Designing a Minibinder Against the Resolvase RecU

The target is RecU, a Holliday junction resolvase from Inquilinus limosus. The sequence shown may represent one domain of the protein.

Target sequence: MFEDHFTLMGKAAHVHRITDTAEVRGLNKTGFTKEQPSDFIVTENGVMYYAEVKSSSNPTSFPLSQIERGQRSAMIKQTAAGGLYFLFIHCLTKNIWFKVPAGVVLNAPKASLPWSSLNEYQWSIACKT

The binder is a helical miniprotein of 74 residues.

Starting design: SYEERARKVEEALRNARRNLIEFLGDPDDIDEEVIRILMAILERILKEHGGLASEKLKKKVRKALAEAEEVLAQ

The site centres on a helical stretch of the target bearing Arg69, Arg72, Ser73, Ile76, Lys77 and Ala80, beside a patch running from Leu106 to Lys110. The binder meets it with its first two helices and the loop between them. All structures and binding effects described here are computed, and none has been measured. Each candidate is made from the working design, the best so far, and compared with it.

1. The D31S variant is predicted to leave the binder less able to bind the target. In the binder's loop, Asp31 forms a salt bridge with target Lys77. Serine has no charge to offer the lysine, which may explain the loss, but the candidate cannot be placed reliably on the target, so its contacts are unknown. Asp31 stays.

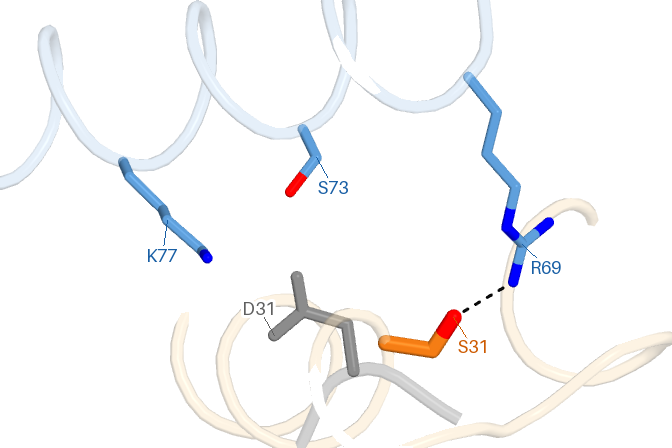
D31S near target Arg69, Ser73 and Lys77, with the old side chain gray, the new one orange and target residues blue. Here and below, any dashes link polar atoms that lie close in one sampled model; only those that persist from model to model count as bonds in the text.

2. With E22Y, predicted binding comes out much stronger than for the working design. Glu22, in helix 1, makes a salt bridge with target Arg72. Tyrosine instead packs against both Arg69 and Arg72 and hydrogen-bonds with Arg69. An aromatic ring can lie along an arginine's aliphatic stem and flat guanidinium group, which seems worth more here than the charge pair. Binder Asn15 and Asp31 also gain hydrogen bonds to target Asn107 and Ser73, respectively. E22Y is carried forward.

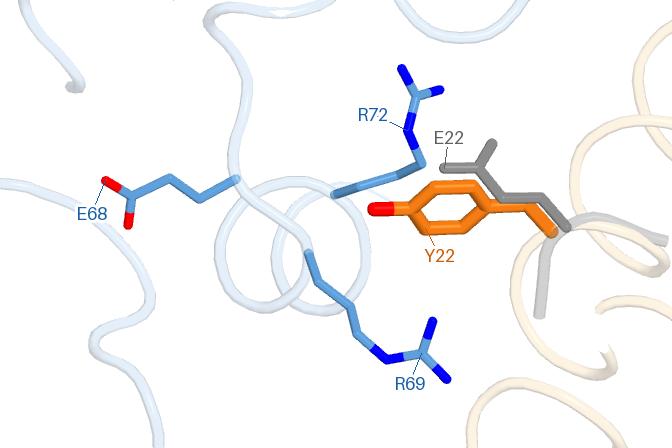
E22Y beside target Glu68, Arg69 and Arg72.

3. When N15L is applied, contact with the target should weaken. Asn15, in helix 1, both packs against target Asn107 and hydrogen-bonds to it. Leucine keeps the packing, but its hydrocarbon side chain cannot make the bond and apparently offers nothing in exchange. The mutation is dropped.

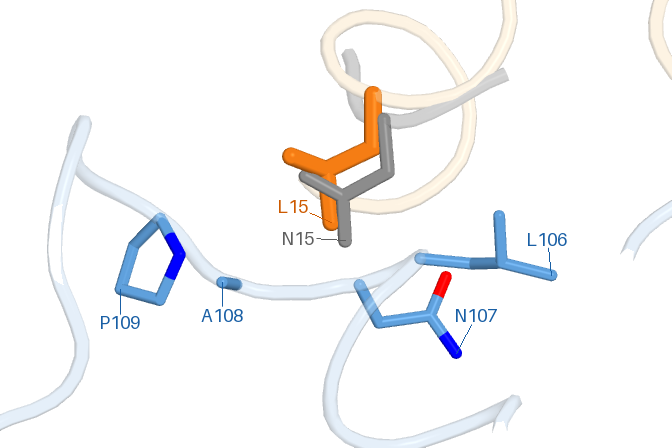
N15L beside target Leu106, Asn107, Ala108 and Pro109.

4. The E55K variant is expected to leave the binder about as able to bind the target. Position 55 lies in helix 3, where neither glutamate nor lysine makes steady contact with RecU. That probably explains why even a charge reversal goes unnoticed. The working design is unchanged.

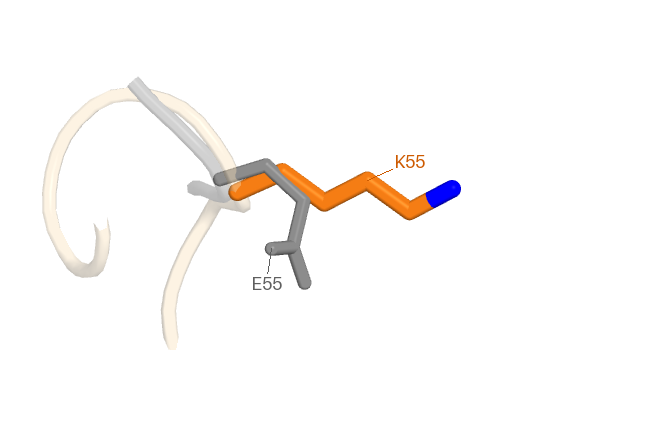
E55K, with no target residue near enough to be drawn.

5. With N15P, computed binding comes out stronger than for the working design. Like leucine, proline packs against target Asn107 and gives up the hydrogen bond, so that bond is not essential. Elsewhere, binder Asp29 gains packing against target Arg69. Proline's compact, rigid ring may adjust how helix 1 sits, although proline usually disturbs helices and the local contacts do not explain the gain. N15P joins the working design.

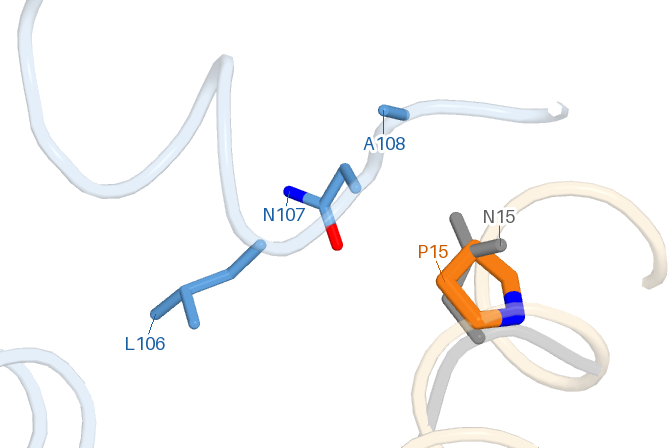
N15P beside target Leu106, Asn107 and Ala108.

6. When D31G is applied, contact with the target should weaken sharply. Asp31 holds target Ser73 by a hydrogen bond and Lys77 by a salt bridge, whereas glycine only grazes Arg69. The surrounding contacts shift: binder Phe23 and Asp29 lose backbone hydrogen bonds to Arg69, and Asp29 its packing, while Asp26 and Asp28 engage that arginine and Asn19 reaches target Ile76. Taken with D31S, this suggests that the carboxylate anchors the loop. Asp31 is retained.

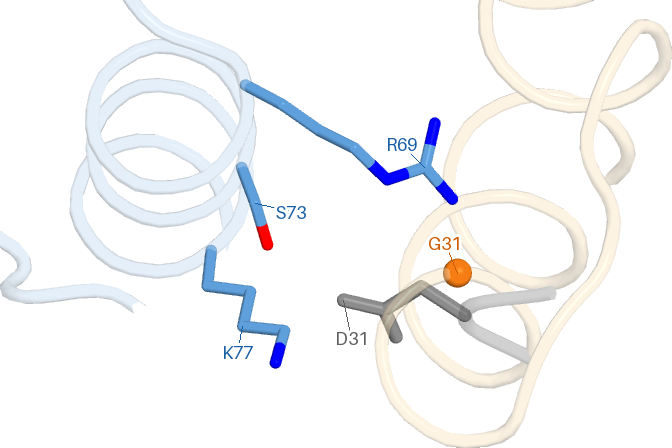
D31G near target Arg69, Ser73 and Lys77.

7. The R18K variant is predicted to bind the target about as well as the working design. Arg18, in helix 1, donates a hydrogen bond to the backbone of target Ala108. The shorter lysine lacks this bond and merely brushes Pro109, so the bond appears to contribute little. Arg18 stays.

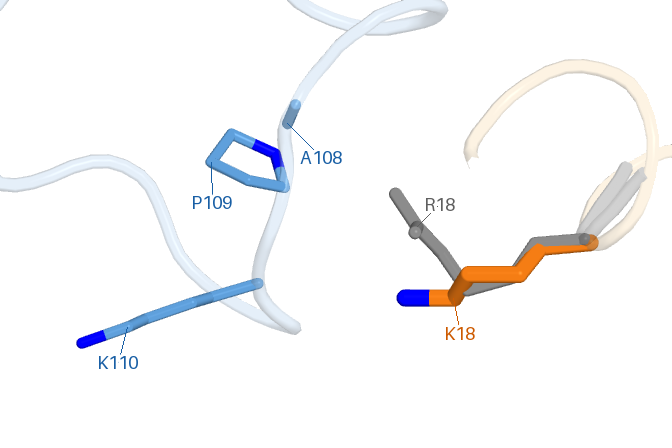
R18K near target Ala108, Pro109 and Lys110.

8. With L38N, modelled binding comes out far weaker than for the working design. Leu38, in helix 2, packs against target Ile76, which asparagine hardly reaches. Binder Val34 also loses its packing on Ser73 and Lys77, though Asn19 gains some on Ile76. A polar amide is probably a poor cover for this hydrophobic side chain. Leu38 is kept.

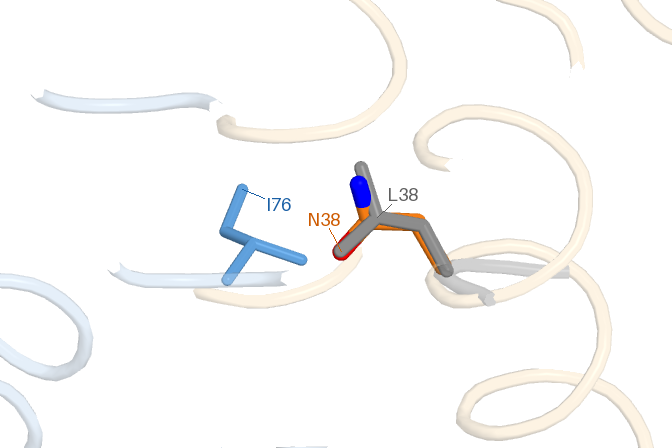
L38N beside target Ile76.

9. When I37W is applied, contact with the target should weaken greatly. Ile37, in helix 2, nestles against target Ile76, Lys77 and Ala80. The tryptophan candidate has no dependable modelled arrangement on the target, so any explanation is tentative, but the large indole ring may not fit between the two helices. The mutation is discarded.

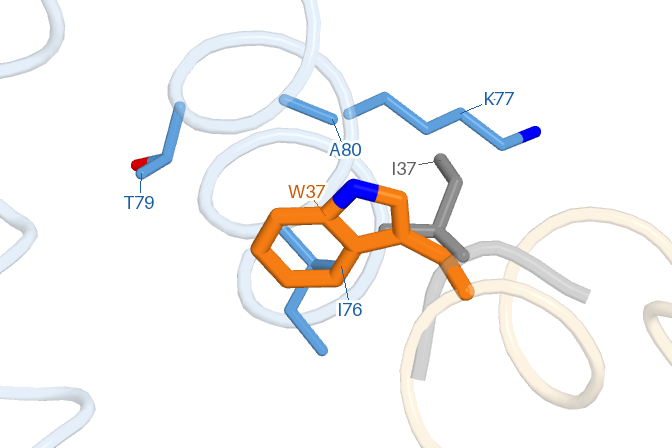
I37W near target Ile76, Lys77, Thr79 and Ala80.

10. The D26Y variant is expected to leave the binder's grip on the target about the same. Asp26, in the loop, scarcely meets target Arg69, while tyrosine packs against it. However, binder Phe23 loses its backbone hydrogen bond to that arginine, and Val34 its packing on Ser73 and Lys77. The gain and losses may cancel, so a new ring beside an arginine is no guarantee of improvement. Asp26 remains.

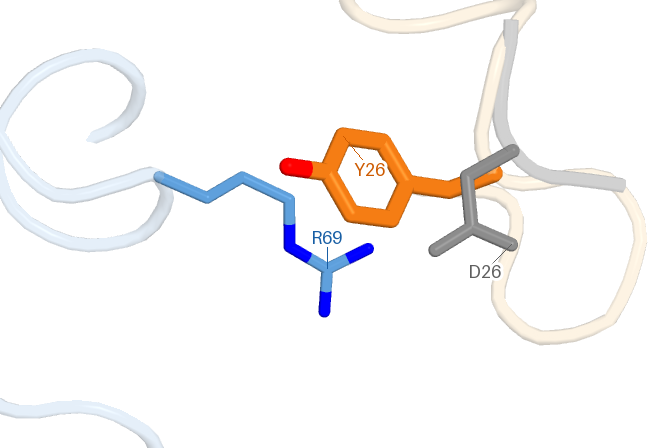
D26Y beside target Arg69.

11. With F23L, predicted binding comes out weaker than for the working design. Phe23, in helix 1, packs across target Arg69, Arg72, Ser73 and Ile76. Leucine keeps only the backbone hydrogen bond to Arg69. Binder Asp29 also loses its packing on Arg69, Asp31 its bond to Ser73, and Glu33 its salt bridge with Lys77. The broad ring seems to fill the centre of the site and steady the neighbouring contacts. Phe23 is retained.

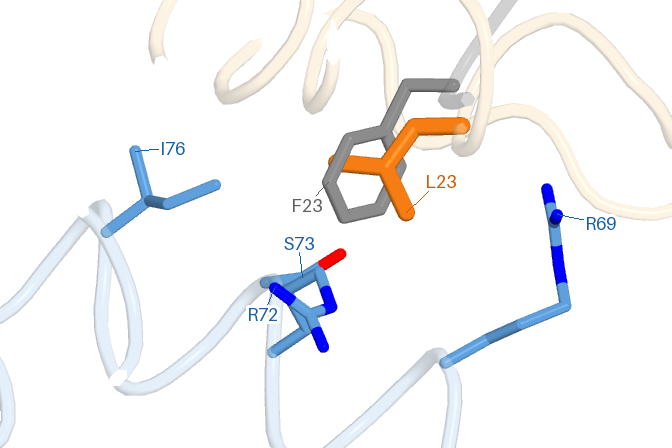
F23L among target Arg69, Arg72, Ser73 and Ile76.

12. When E33D is applied, the hold on the target should persist with little change. Glu33, in helix 2, packs against target Lys77 and forms a salt bridge with it. Aspartate, one methylene shorter, is barely in reach. The pairing seems dispensable, perhaps because binder Asp31 already serves the same lysine. Glu33 stays.

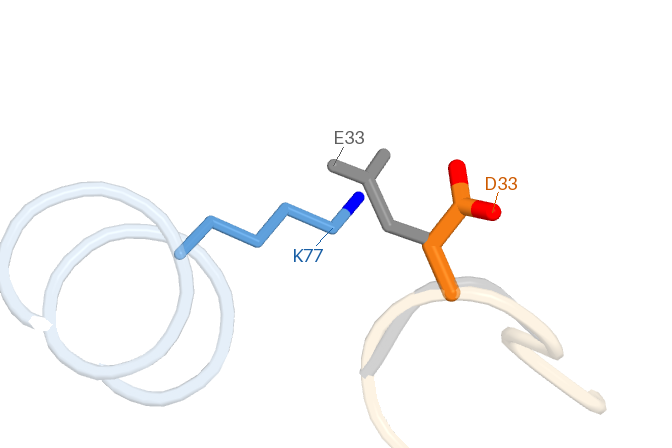
E33D beside target Lys77.

13. The P15R variant is predicted to leave the binder much less able to bind the target. Arginine packs against target Asn107, as proline does, and adds a hydrogen bond to its backbone. Yet binder Asp29 loses its packing on Arg69, and Val34 its packing on Ser73 and Lys77. Since leucine also fares poorly here, a larger side chain may shift the binder out of its preferred seat. Pro15 is kept.

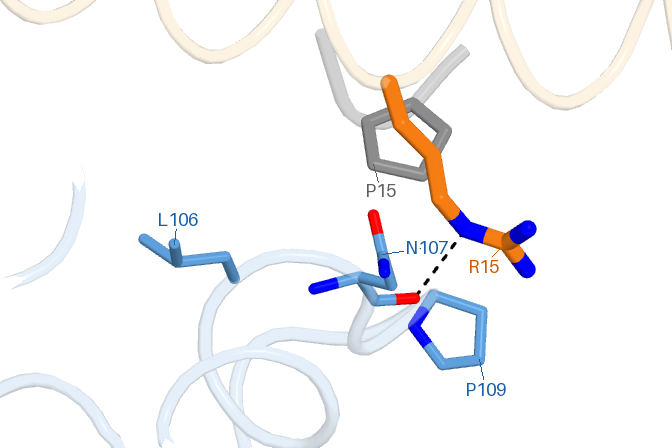
P15R beside target Leu106, Asn107 and Pro109.

14. With V34Y, computed binding comes out far weaker than for the working design. Val34, in helix 2, sits against target Ser73, Ile76 and Lys77. The tyrosine candidate cannot be positioned with confidence, leaving its contacts uncertain. A plausible reading is that the helices approach too closely here to admit a ring. The mutation is dropped.

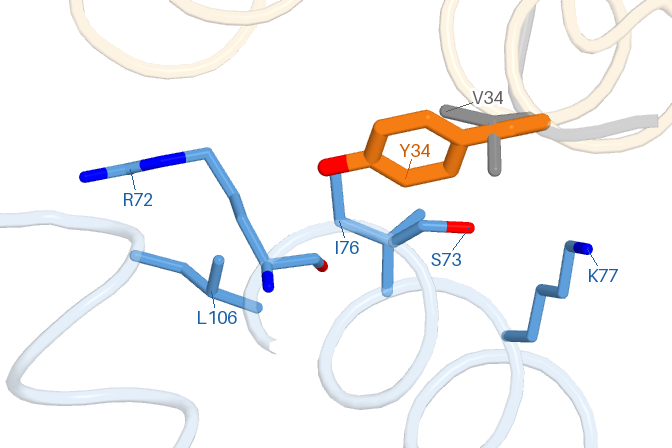
V34Y laid onto the earlier design's pose, near target Arg72, Ser73, Ile76, Lys77 and Leu106.

15. When R18Y is applied, binding to the target should stay much the same. Tyrosine gives up the arginine's hydrogen bond to the backbone of target Ala108 and only skims Arg72. As with R18K, the loss has no evident cost, suggesting a tolerant position at the edge of the interface. The working design is unchanged.

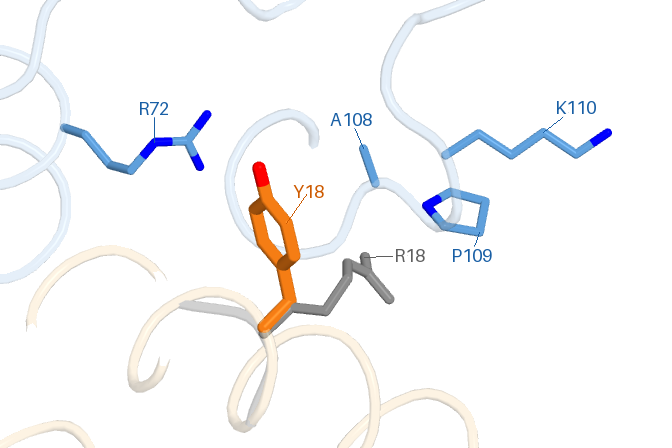
R18Y near target Arg72, Ala108, Pro109 and Lys110.

16. The V34A variant is predicted to leave the binder better able to bind the target. Where valine packs against target Ser73, Ile76 and Lys77, alanine touches them only lightly. Binder Asp29 also comes near the like-charged target Glu35, so the contacts alone do not account for the gain. Alanine favors helices more than β-branched valine does, and its small size may relieve crowding, which would agree with the tyrosine result. V34A is carried forward.

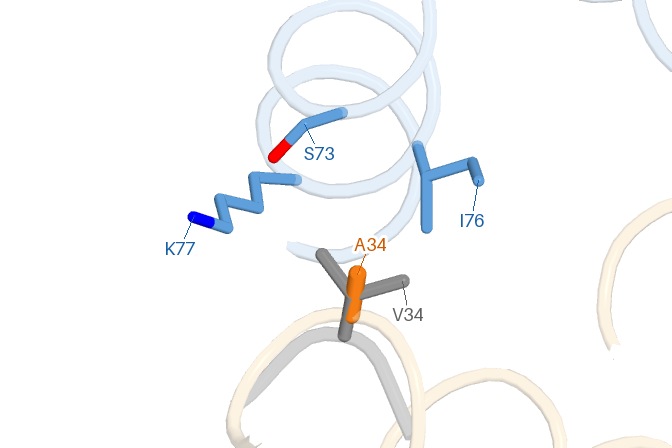
V34A beside target Ser73, Ile76 and Lys77.

The best design overall is N15P/E22Y/V34A. It is predicted to bind far better than the starting design, and its interface is modelled with confidence.

Final design: SYEERARKVEEALRPARRNLIYFLGDPDDIDEEAIRILMAILERILKEHGGLASEKLKKKVRKALAEAEEVLAQ

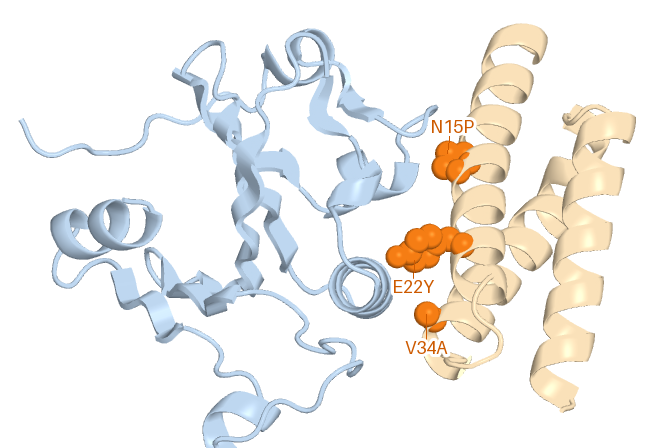
The final complex, with the target pale blue, the binder pale orange and side chains that differ from the start shown as orange spheres.

Against this target, the predictions favor aromatic rings at binder positions 22 and 23: tyrosine against target Arg69 and Arg72, and phenylalanine reaching across to Ser73 and Ile76. They favor medium-sized aliphatic side chains at 37 and 38 to cover target Ile76, and aspartate at 31 to engage Ser73 and Lys77. Compact residues do best at two other positions, alanine at 34 and proline at 15, though the reasons are less certain. Binder positions 18, 26, 33 and 55 tolerate the substitutions tried. The changes to avoid are bulky rings at 34 or 37, leucine or arginine at 15, a polar residue at 38, and removal of the ring at 23 or the carboxylate at 31.